Biochemist: The target is a transcription elongation factor GreA/GreB C-terminal domain-containing protein from Rhodospirillales.

Target sequence: MTEGADRPLIWIGRSDYGRLLRAAEWLAARAPEVSALLSGELVRAIVRSDGDLPPMLVRMSSRVLFRRADGMPLEWGELAYPDQPPGDGRVTVASPLGVALLGLREGARMPYVDADGTRRWLSVERVLPA

Starting antibody Fv: VH: QVQLVQSGAEVKKPGASVKVSCKGSGYTIKFFNIHWVRQAPGQRLEWIGEIDPKDGETKYNQKFKGRVTLTVDISASTAYMELSSLRSEDTAVYYCARSLLGPVLAIWGQGTLVTVSS VL: DVVMTQSPLSLPVTPGEPASISCRSSQSLLSGNPLRSVNWYLQKPGQSPQLLIYGASFRRSGVPDRFSGSGSGTDFTLKISRVEAEDVGVYYCMQNLYSPPTFGQGTKVEIK

Predicted starting complex, target first:
Amino acid sequence: MTEGADRPLIWIGRSDYGRLLRAAEWLAARAPEVSALLSGELVRAIVRSDGDLPPMLVRMSSRVLFRRADGMPLEWGELAYPDQPPGDGRVTVASPLGVALLGLREGARMPYVDADGTRRWLSVERVLPA
Amino acid sequence: QVQLVQSGAEVKKPGASVKVSCKGSGYTIKFFNIHWVRQAPGQRLEWIGEIDPKDGETKYNQKFKGRVTLTVDISASTAYMELSSLRSEDTAVYYCARSLLGPVLAIWGQGTLVTVSS
Amino acid sequence: DVVMTQSPLSLPVTPGEPASISCRSSQSLLSGNPLRSVNWYLQKPGQSPQLLIYGASFRRSGVPDRFSGSGSGTDFTLKISRVEAEDVGVYYCMQNLYSPPTFGQGTKVEIK
């Protein structure tokens, strides 16, 4: 995990923000480490009205083409809330990967610690609208 | 259920120190900051400081700087506040509180009355 | 330090009627992130404070919807749409944008 100076700015739309706050609260008892990761991103995020968000932004329900690290395969994923079923190409925000993707722009790189404990540099290759 | 349980009331003389404990249960203490707040009789609430249990990093209200020390024992799930060089003005109920979402204090201990008699 | 000024300091109410509490800060509390703003607490007699509203307007999970918060900049308001007997106690606003976080004087809500 790299300190905040290496993490890109993130943006979150107001329509997503309230539900993400409730998700972080819900996760605090059930998956406290992930709740802490999500809460950390929610505290540092730039929050804007949905119409004022930058283009090519990973939002809830965005379909994202990404690499977990240089040299790893490209993956498609759809960012999802914790109450949505896992699998079928969904990346839950209740995971280190999902938290790391949240609020990134196309072309961003983001350091994170994967679920297996491995430190990685995520890259966002393409973002389709939600 | 998430709870913070504090140590019992203390009576101290001026110049002494007091150490108040705050034991967390129902959650993993290392993931949430602990804040300390006091309330003197008839006065508003007053923030003392906070500690991040993960790395021990602290922030203090300058009013208390040099007299207050915050620590955490992760293995005991317990936070501590030590206040030294006590004065009668330090008579108050002292609360610990856990953050919910970063800087938001949501879960409070029951309070510890510290009485400093001259 | 940022001074938080509440009004009124004493608020006698009749159950079923609305109540409104004002909180003014000595400097603007505008921020790019809503979690650093104004929080509202209720301290019932003999109890520790309990969080009602955070980020000026977000209701904490489990708090009845008769409580609402609003405001930005320097002026913030807590409203109770229909006061119930269990709502008695002292209400505090708190700013958490500037260090140190600071509280208002409190507003004592009681049944008349």

Structural biologist: The structures and binding effects here are all computed predictions, not measurements.

Biochemist: Numbering each chain sequentially, with HC for heavy and LC for light, what does HC p.Phe32Tyr + HC p.Leu100Gly do?

Structural biologist: It ranks far worse than the start, which remains the working design. Originally, HC Phe32 in CDR-H1 rests on target Ala28, and HC Leu100 in CDR-H3 on target Glu25. The mutant has no reliable pose, so its contacts are unknown. Glycine may cost packing and loosen the loop, but either mutation could be responsible.

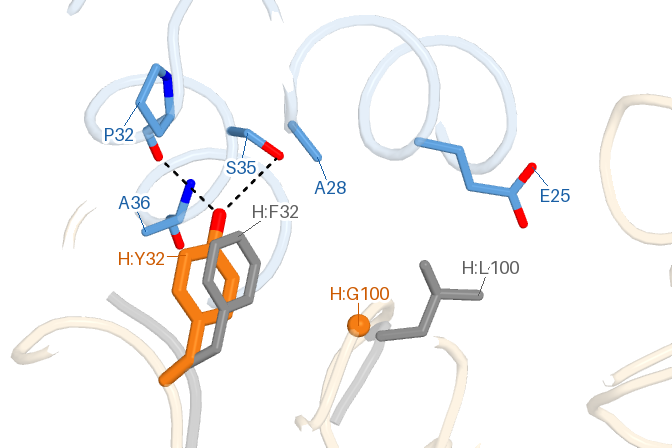
HC p.Phe32Tyr + HC p.Leu100Gly near target Glu25, Ala28 and Pro32, with old side chains gray, new ones orange and target residues blue. The close-ups each come from a single predicted structure, whose polar contacts are dashed; a bond that most other predictions lack is treated as absent in the text.

Biochemist: What about HC p.Leu101Phe?

Structural biologist: That is predicted to boost binding and becomes the working design. In CDR-H3, leucine touches target Leu21 and Ser39, while phenylalanine touches Leu21 and Ala24. The broader ring probably covers this nonpolar helical patch better.

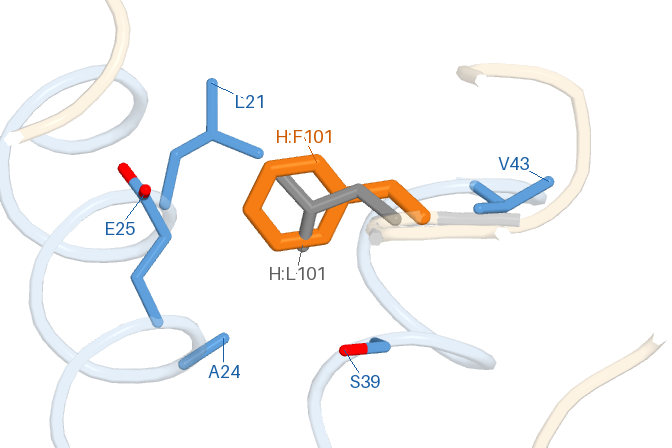
HC p.Leu101Phe beside target Leu21, Ala24 and Ser39.

Biochemist: How does LC p.Pro34Met fare?

Structural biologist: The modelled interface deteriorates. Methionine keeps proline's contacts with target Tyr17 and Val47, but its CDR-L1 neighbours lose hydrogen bonds: LC Gly32 to the target Val47 backbone, and LC Asn33 to target Tyr17 and the Leu42 backbone. Proline seems to hold the loop in shape.

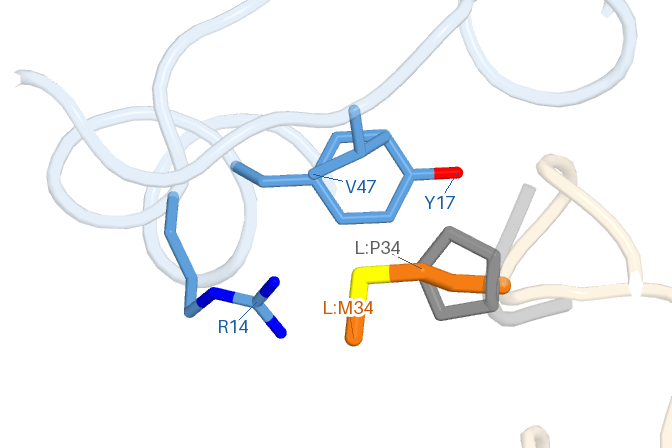
LC p.Pro34Met beside target Tyr17 and Val47.

Biochemist: And HC p.Phe31Tyr + LC p.Gly32Ser?

Structural biologist: The pair is expected to help, and both carry forward. HC Tyr31 lies against target Pro32, Glu33 and Ala36, as phenylalanine does. LC Ser32 keeps the backbone hydrogen bond with target Val47 and adds contact with Ile46. That could explain the gain, though neither mutation is assessed alone.

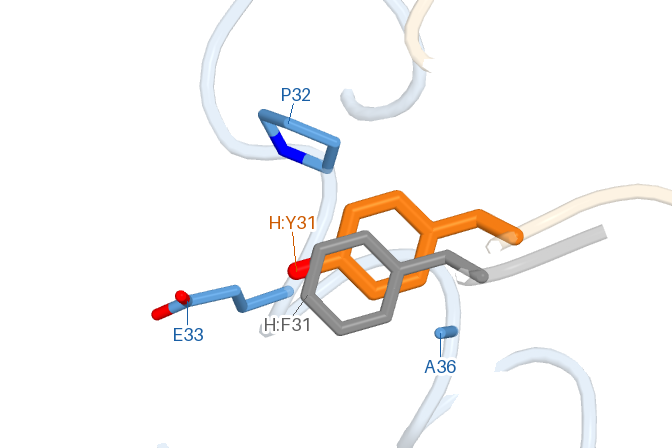
HC p.Phe31Tyr beside target Pro32, Glu33 and Ala36.

Biochemist: What happens with HC p.Leu100Tyr + LC p.Asn33Glu?

Structural biologist: It is predicted to diminish binding greatly. HC Tyr100 still meets target Glu25. LC Asn33, however, sits against target Val43 and hydrogen-bonds to Tyr17 and the backbones of Leu42, Val43 and Ala45, whereas glutamate only grazes that stretch. LC Ser32 also loses target Ile46 and Val47, and HC Phe32 loses target Ala28. Glutamate cannot donate hydrogen bonds to backbone carbonyls, a plausible cause, although the tyrosine may contribute.

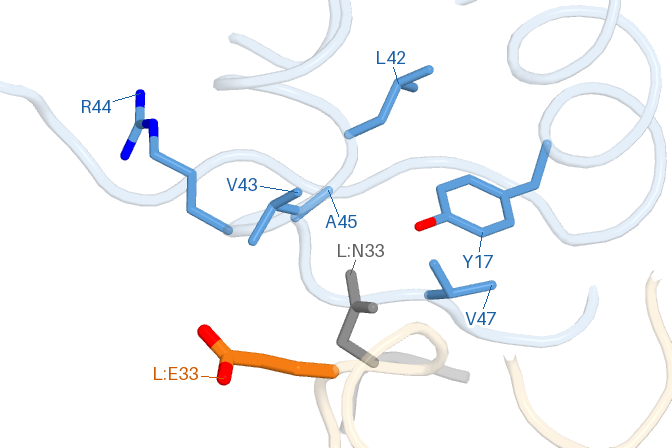
LC p.Asn33Glu among target Tyr17, Leu42, Val43 and Ala45.

Biochemist: What does LC p.Arg60His do?

Structural biologist: It is predicted to be neutral, so arginine stays. At this stage the CDR-L2 arginine only brushes target Glu25. Histidine hydrogen-bonds to that glutamate, as does LC Tyr54 in the mutant, without an overall gain.

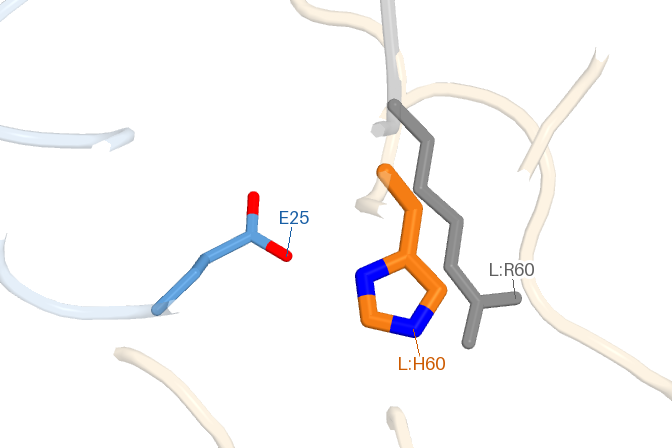
LC p.Arg60His beside target Glu25.

Biochemist: And LC p.Arg60Lys?

Structural biologist: It ranks about the same and is not kept. Lysine forms a salt bridge with target Glu25, and LC Ser61 adds hydrogen bonds to that residue. The cost of shedding water may offset these polar contacts.

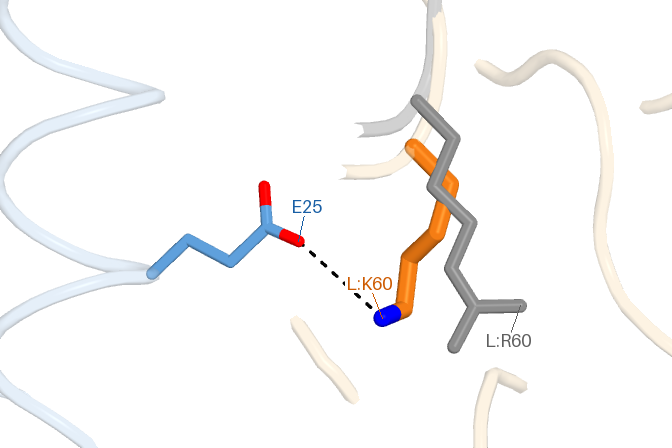
LC p.Arg60Lys beside target Glu25.

Biochemist: How about LC p.Phe58Asn?

Structural biologist: That mutation is expected to hurt. The CDR-L2 ring covers target Tyr17, Gly18 and Leu21, while asparagine scarcely reaches Leu21. LC Tyr54 also loses its packing against target Leu21, and HC Phe32 against target Ala28. A small polar group seems a poor match for this helix face.

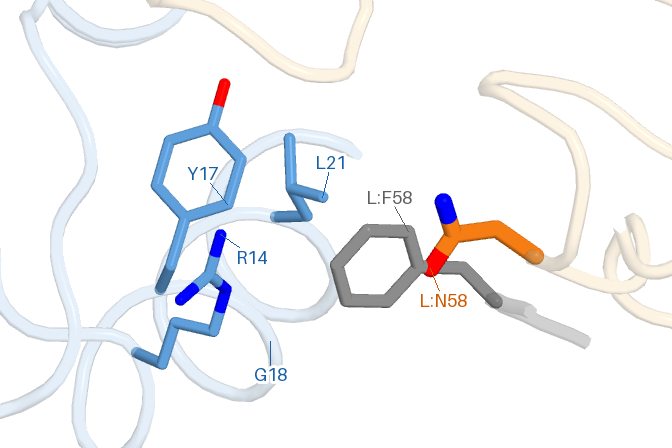
LC p.Phe58Asn beside target Tyr17, Gly18 and Leu21.

Biochemist: What comes of HC p.Phe101Pro + LC p.Ser32Asn?

Structural biologist: This mutant ranks worse. HC Pro101 retains target Leu21 but gives up Ala24. LC Asn32 keeps serine's contacts and hydrogen-bonds to target Arg48, while LC Ser57 gains a bond to target Arg14. Losing the ring or constraining CDR-H3 may outweigh these additions, but the two effects are not separated.

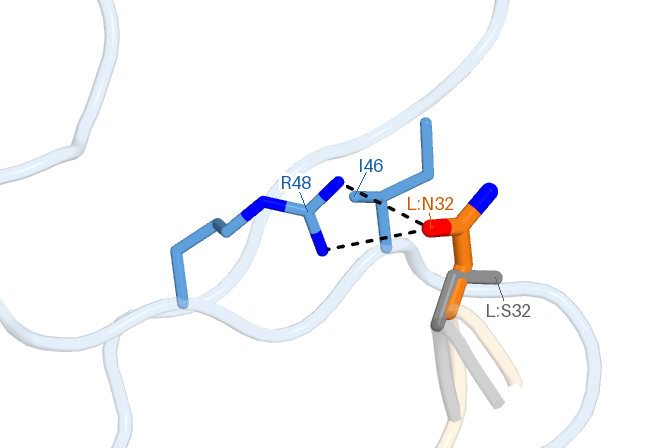
LC p.Ser32Asn beside target Ile46 and Arg48.

Biochemist: What about HC p.Pro103Ile?

Structural biologist: The modelled interface improves, and isoleucine joins the working design. Both residues touch target Val43, so the new contacts lie elsewhere: HC Phe101 reaches target Ser39, and the LC Ser61 backbone hydrogen-bonds to target Glu25. A branched nonpolar side chain may let CDR-H3 settle better while still covering the valine.

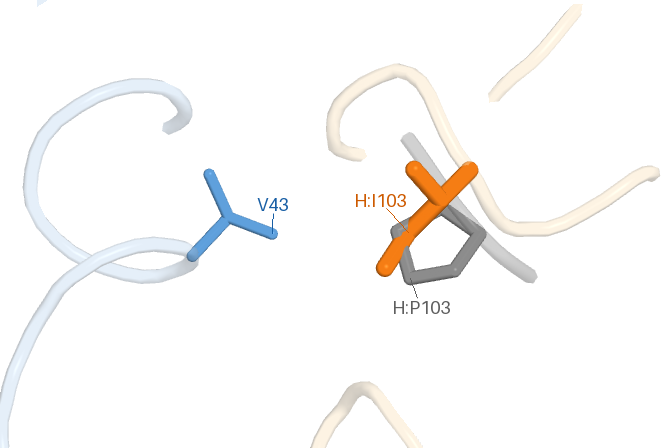
HC p.Pro103Ile beside target Val43.

Biochemist: How does LC p.Asn33Trp fare?

Structural biologist: It is predicted to be deleterious. Asparagine's hydrogen-bond network gives way to packing against target Arg44 and a bond to its backbone. LC Ser32 gains target Arg48 and LC Leu35 gains target Leu42, without making up the loss. Tryptophan is probably too bulky for asparagine's niche.

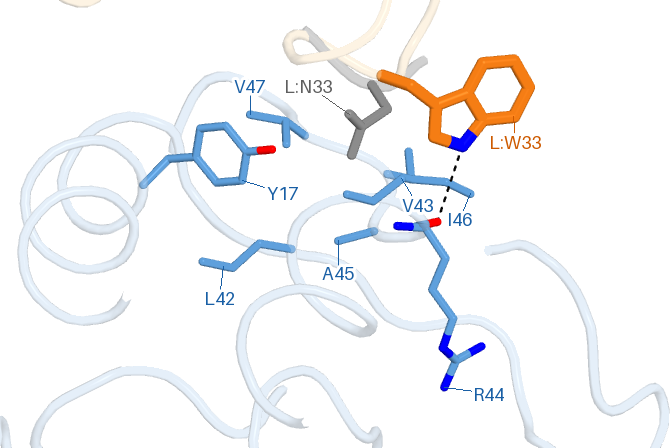
LC p.Asn33Trp among target Tyr17, Leu42, Val43, Arg44 and Ala45.

Biochemist: And LC p.Pro34Ala + LC p.Arg36His?

Structural biologist: Together they are predicted to diminish binding. LC Ala34 still meets target Tyr17 and Val47, and LC residue 36 only skims target Val43 either way. Yet LC Asn33 loses its bonds to target Tyr17 and Leu42. This echoes the methionine mutant and suggests that proline positions its neighbour, though histidine cannot be excluded.

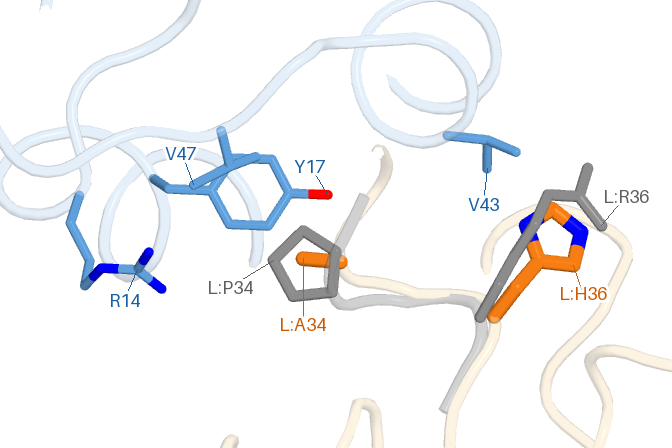
LC p.Pro34Ala + LC p.Arg36His near target Tyr17, Val43 and Val47.

Biochemist: What does HC p.Ile103Tyr do?

Structural biologist: It ranks level with the working design, which keeps isoleucine. Tyrosine leaves target Val43 and finds no lasting partner. Target Ala36 passes from HC Tyr31 to HC Phe32, and HC Phe101 gains target Glu25, so shifts elsewhere may compensate.

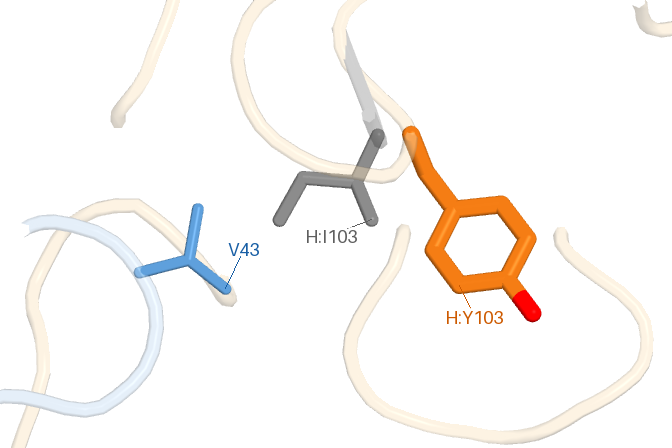
HC p.Ile103Tyr near target Val43.

Biochemist: How about LC p.Phe58Tyr + LC p.Arg60Ala?

Structural biologist: The pair is predicted to be neutral and is not adopted. LC Tyr58 preserves the ring contacts with target Tyr17, Gly18 and Leu21. Alanine removes the salt bridge that LC Arg60 now makes with target Glu25. That bridge appears dispensable, unless the tyrosine masks its loss.

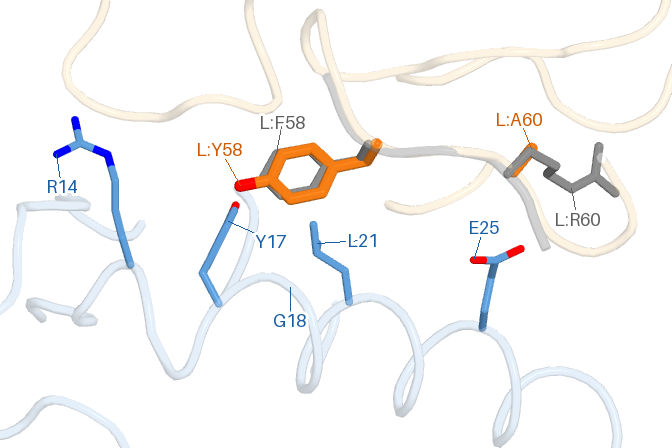
LC p.Phe58Tyr + LC p.Arg60Ala beside target Tyr17, Gly18, Leu21 and Glu25.

Biochemist: What happens with LC p.Ser32Gln?

Structural biologist: It is expected neither to help nor to hurt, so serine stays. Glutamine keeps the contact with target Ile46 and the backbone bond with Val47. Its extra hydrogen bond to target Arg48 brings no evident benefit.

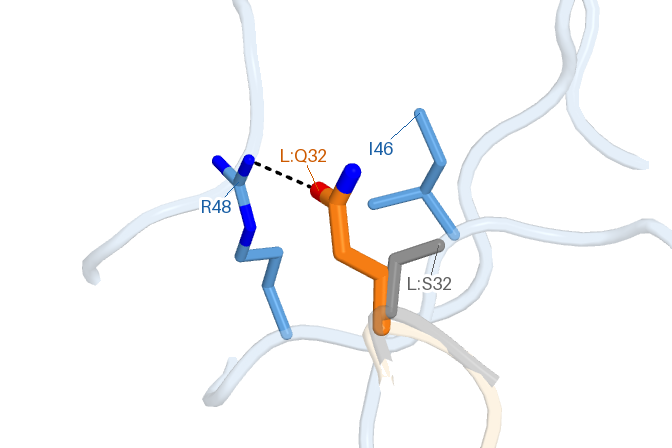
LC p.Ser32Gln beside target Ile46 and Arg48.

Biochemist: And LC p.Tyr54Arg?

Structural biologist: It ranks worse. This framework tyrosine lightly touches target Leu21 and Glu25, whereas arginine presses against the first and forms a salt bridge with the second. HC Phe101 and LC Ser61 also gain contacts with target Glu25, but HC Ile103 loses target Val43. Since that loss is tolerated with HC Tyr103, the contacts do not fully explain the result.

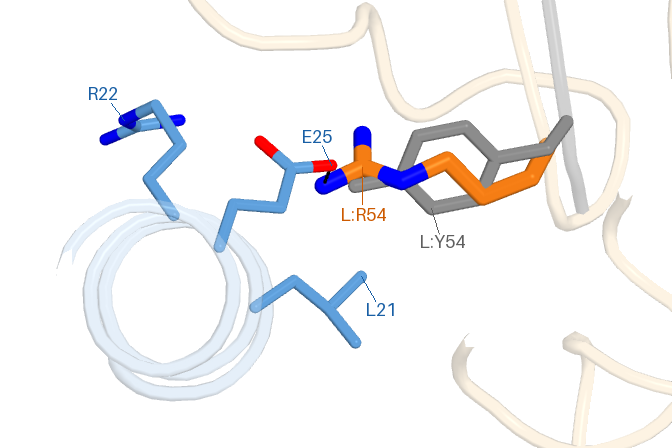
LC p.Tyr54Arg beside target Leu21, Arg22 and Glu25.

Biochemist: What about LC p.Ser61Lys?

Structural biologist: The ranking is essentially unchanged, and serine remains. Both residues hydrogen-bond to target Glu25 through their backbone, which probably explains why the swap matters little.

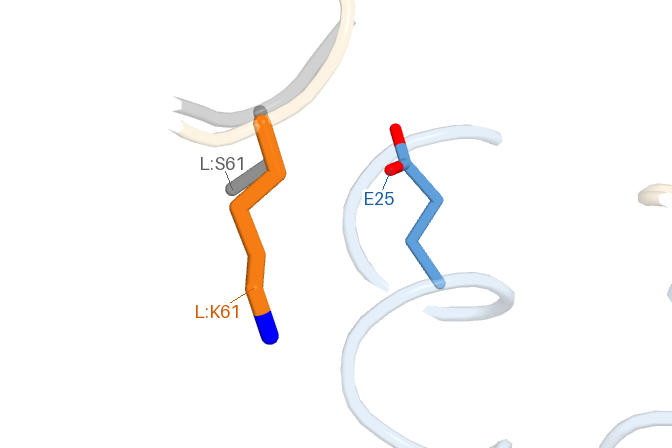
LC p.Ser61Lys beside target Glu25.

Biochemist: Which design ranks best overall?

Structural biologist: The one carrying HC p.Phe31Tyr + HC p.Leu101Phe + HC p.Pro103Ile + LC p.Gly32Ser. It ranks far better than the start, and its interface is predicted with confidence.

Its sequence: VH: QVQLVQSGAEVKKPGASVKVSCKGSGYTIKYFNIHWVRQAPGQRLEWIGEIDPKDGETKYNQKFKGRVTLTVDISASTAYMELSSLRSEDTAVYYCARSLFGIVLAIWGQGTLVTVSS VL: DVVMTQSPLSLPVTPGEPASISCRSSQSLLSSNPLRSVNWYLQKPGQSPQLLIYGASFRRSGVPDRFSGSGSGTDFTLKISRVEAEDVGVYYCMQNLYSPPTFGQGTKVEIK

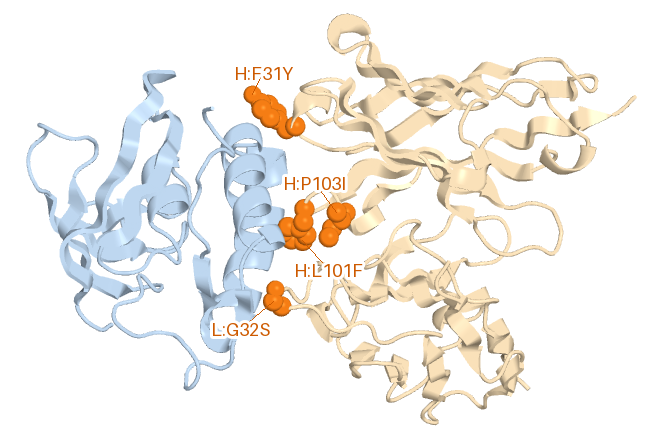
The whole final complex, with the target pale blue, the binder pale orange and side chains that differ from the start as orange spheres.

Biochemist: So what does this target want from a binder?

Structural biologist: The predictions favor a precisely shaped CDR-L1. LC Asn33 supplies a small amide for target Tyr17 and the Leu42, Val43 and Ala45 backbones, apparently braced by LC Pro34. LC residue 32 pairs with the target Val47 backbone and touches Ile46, with serine or glutamine serving about equally.

They also favor nonpolar cover around target Leu21, from HC Phe101, LC Leu35 and an aromatic ring at LC position 58. Beside target Val43, HC Ile103 is preferred to proline, though tyrosine is tolerated. HC Tyr31, Phe32 and Leu100 extend the packing from target Glu25 to Ala36, but their separate contributions are unresolved.

The predictions argue against replacing LC Asn33 or Pro34, putting a small polar residue at LC position 58, or placing arginine at LC position 54. No mutant improves merely by adding hydrogen bonds or salt bridges to target Glu25 or Arg48.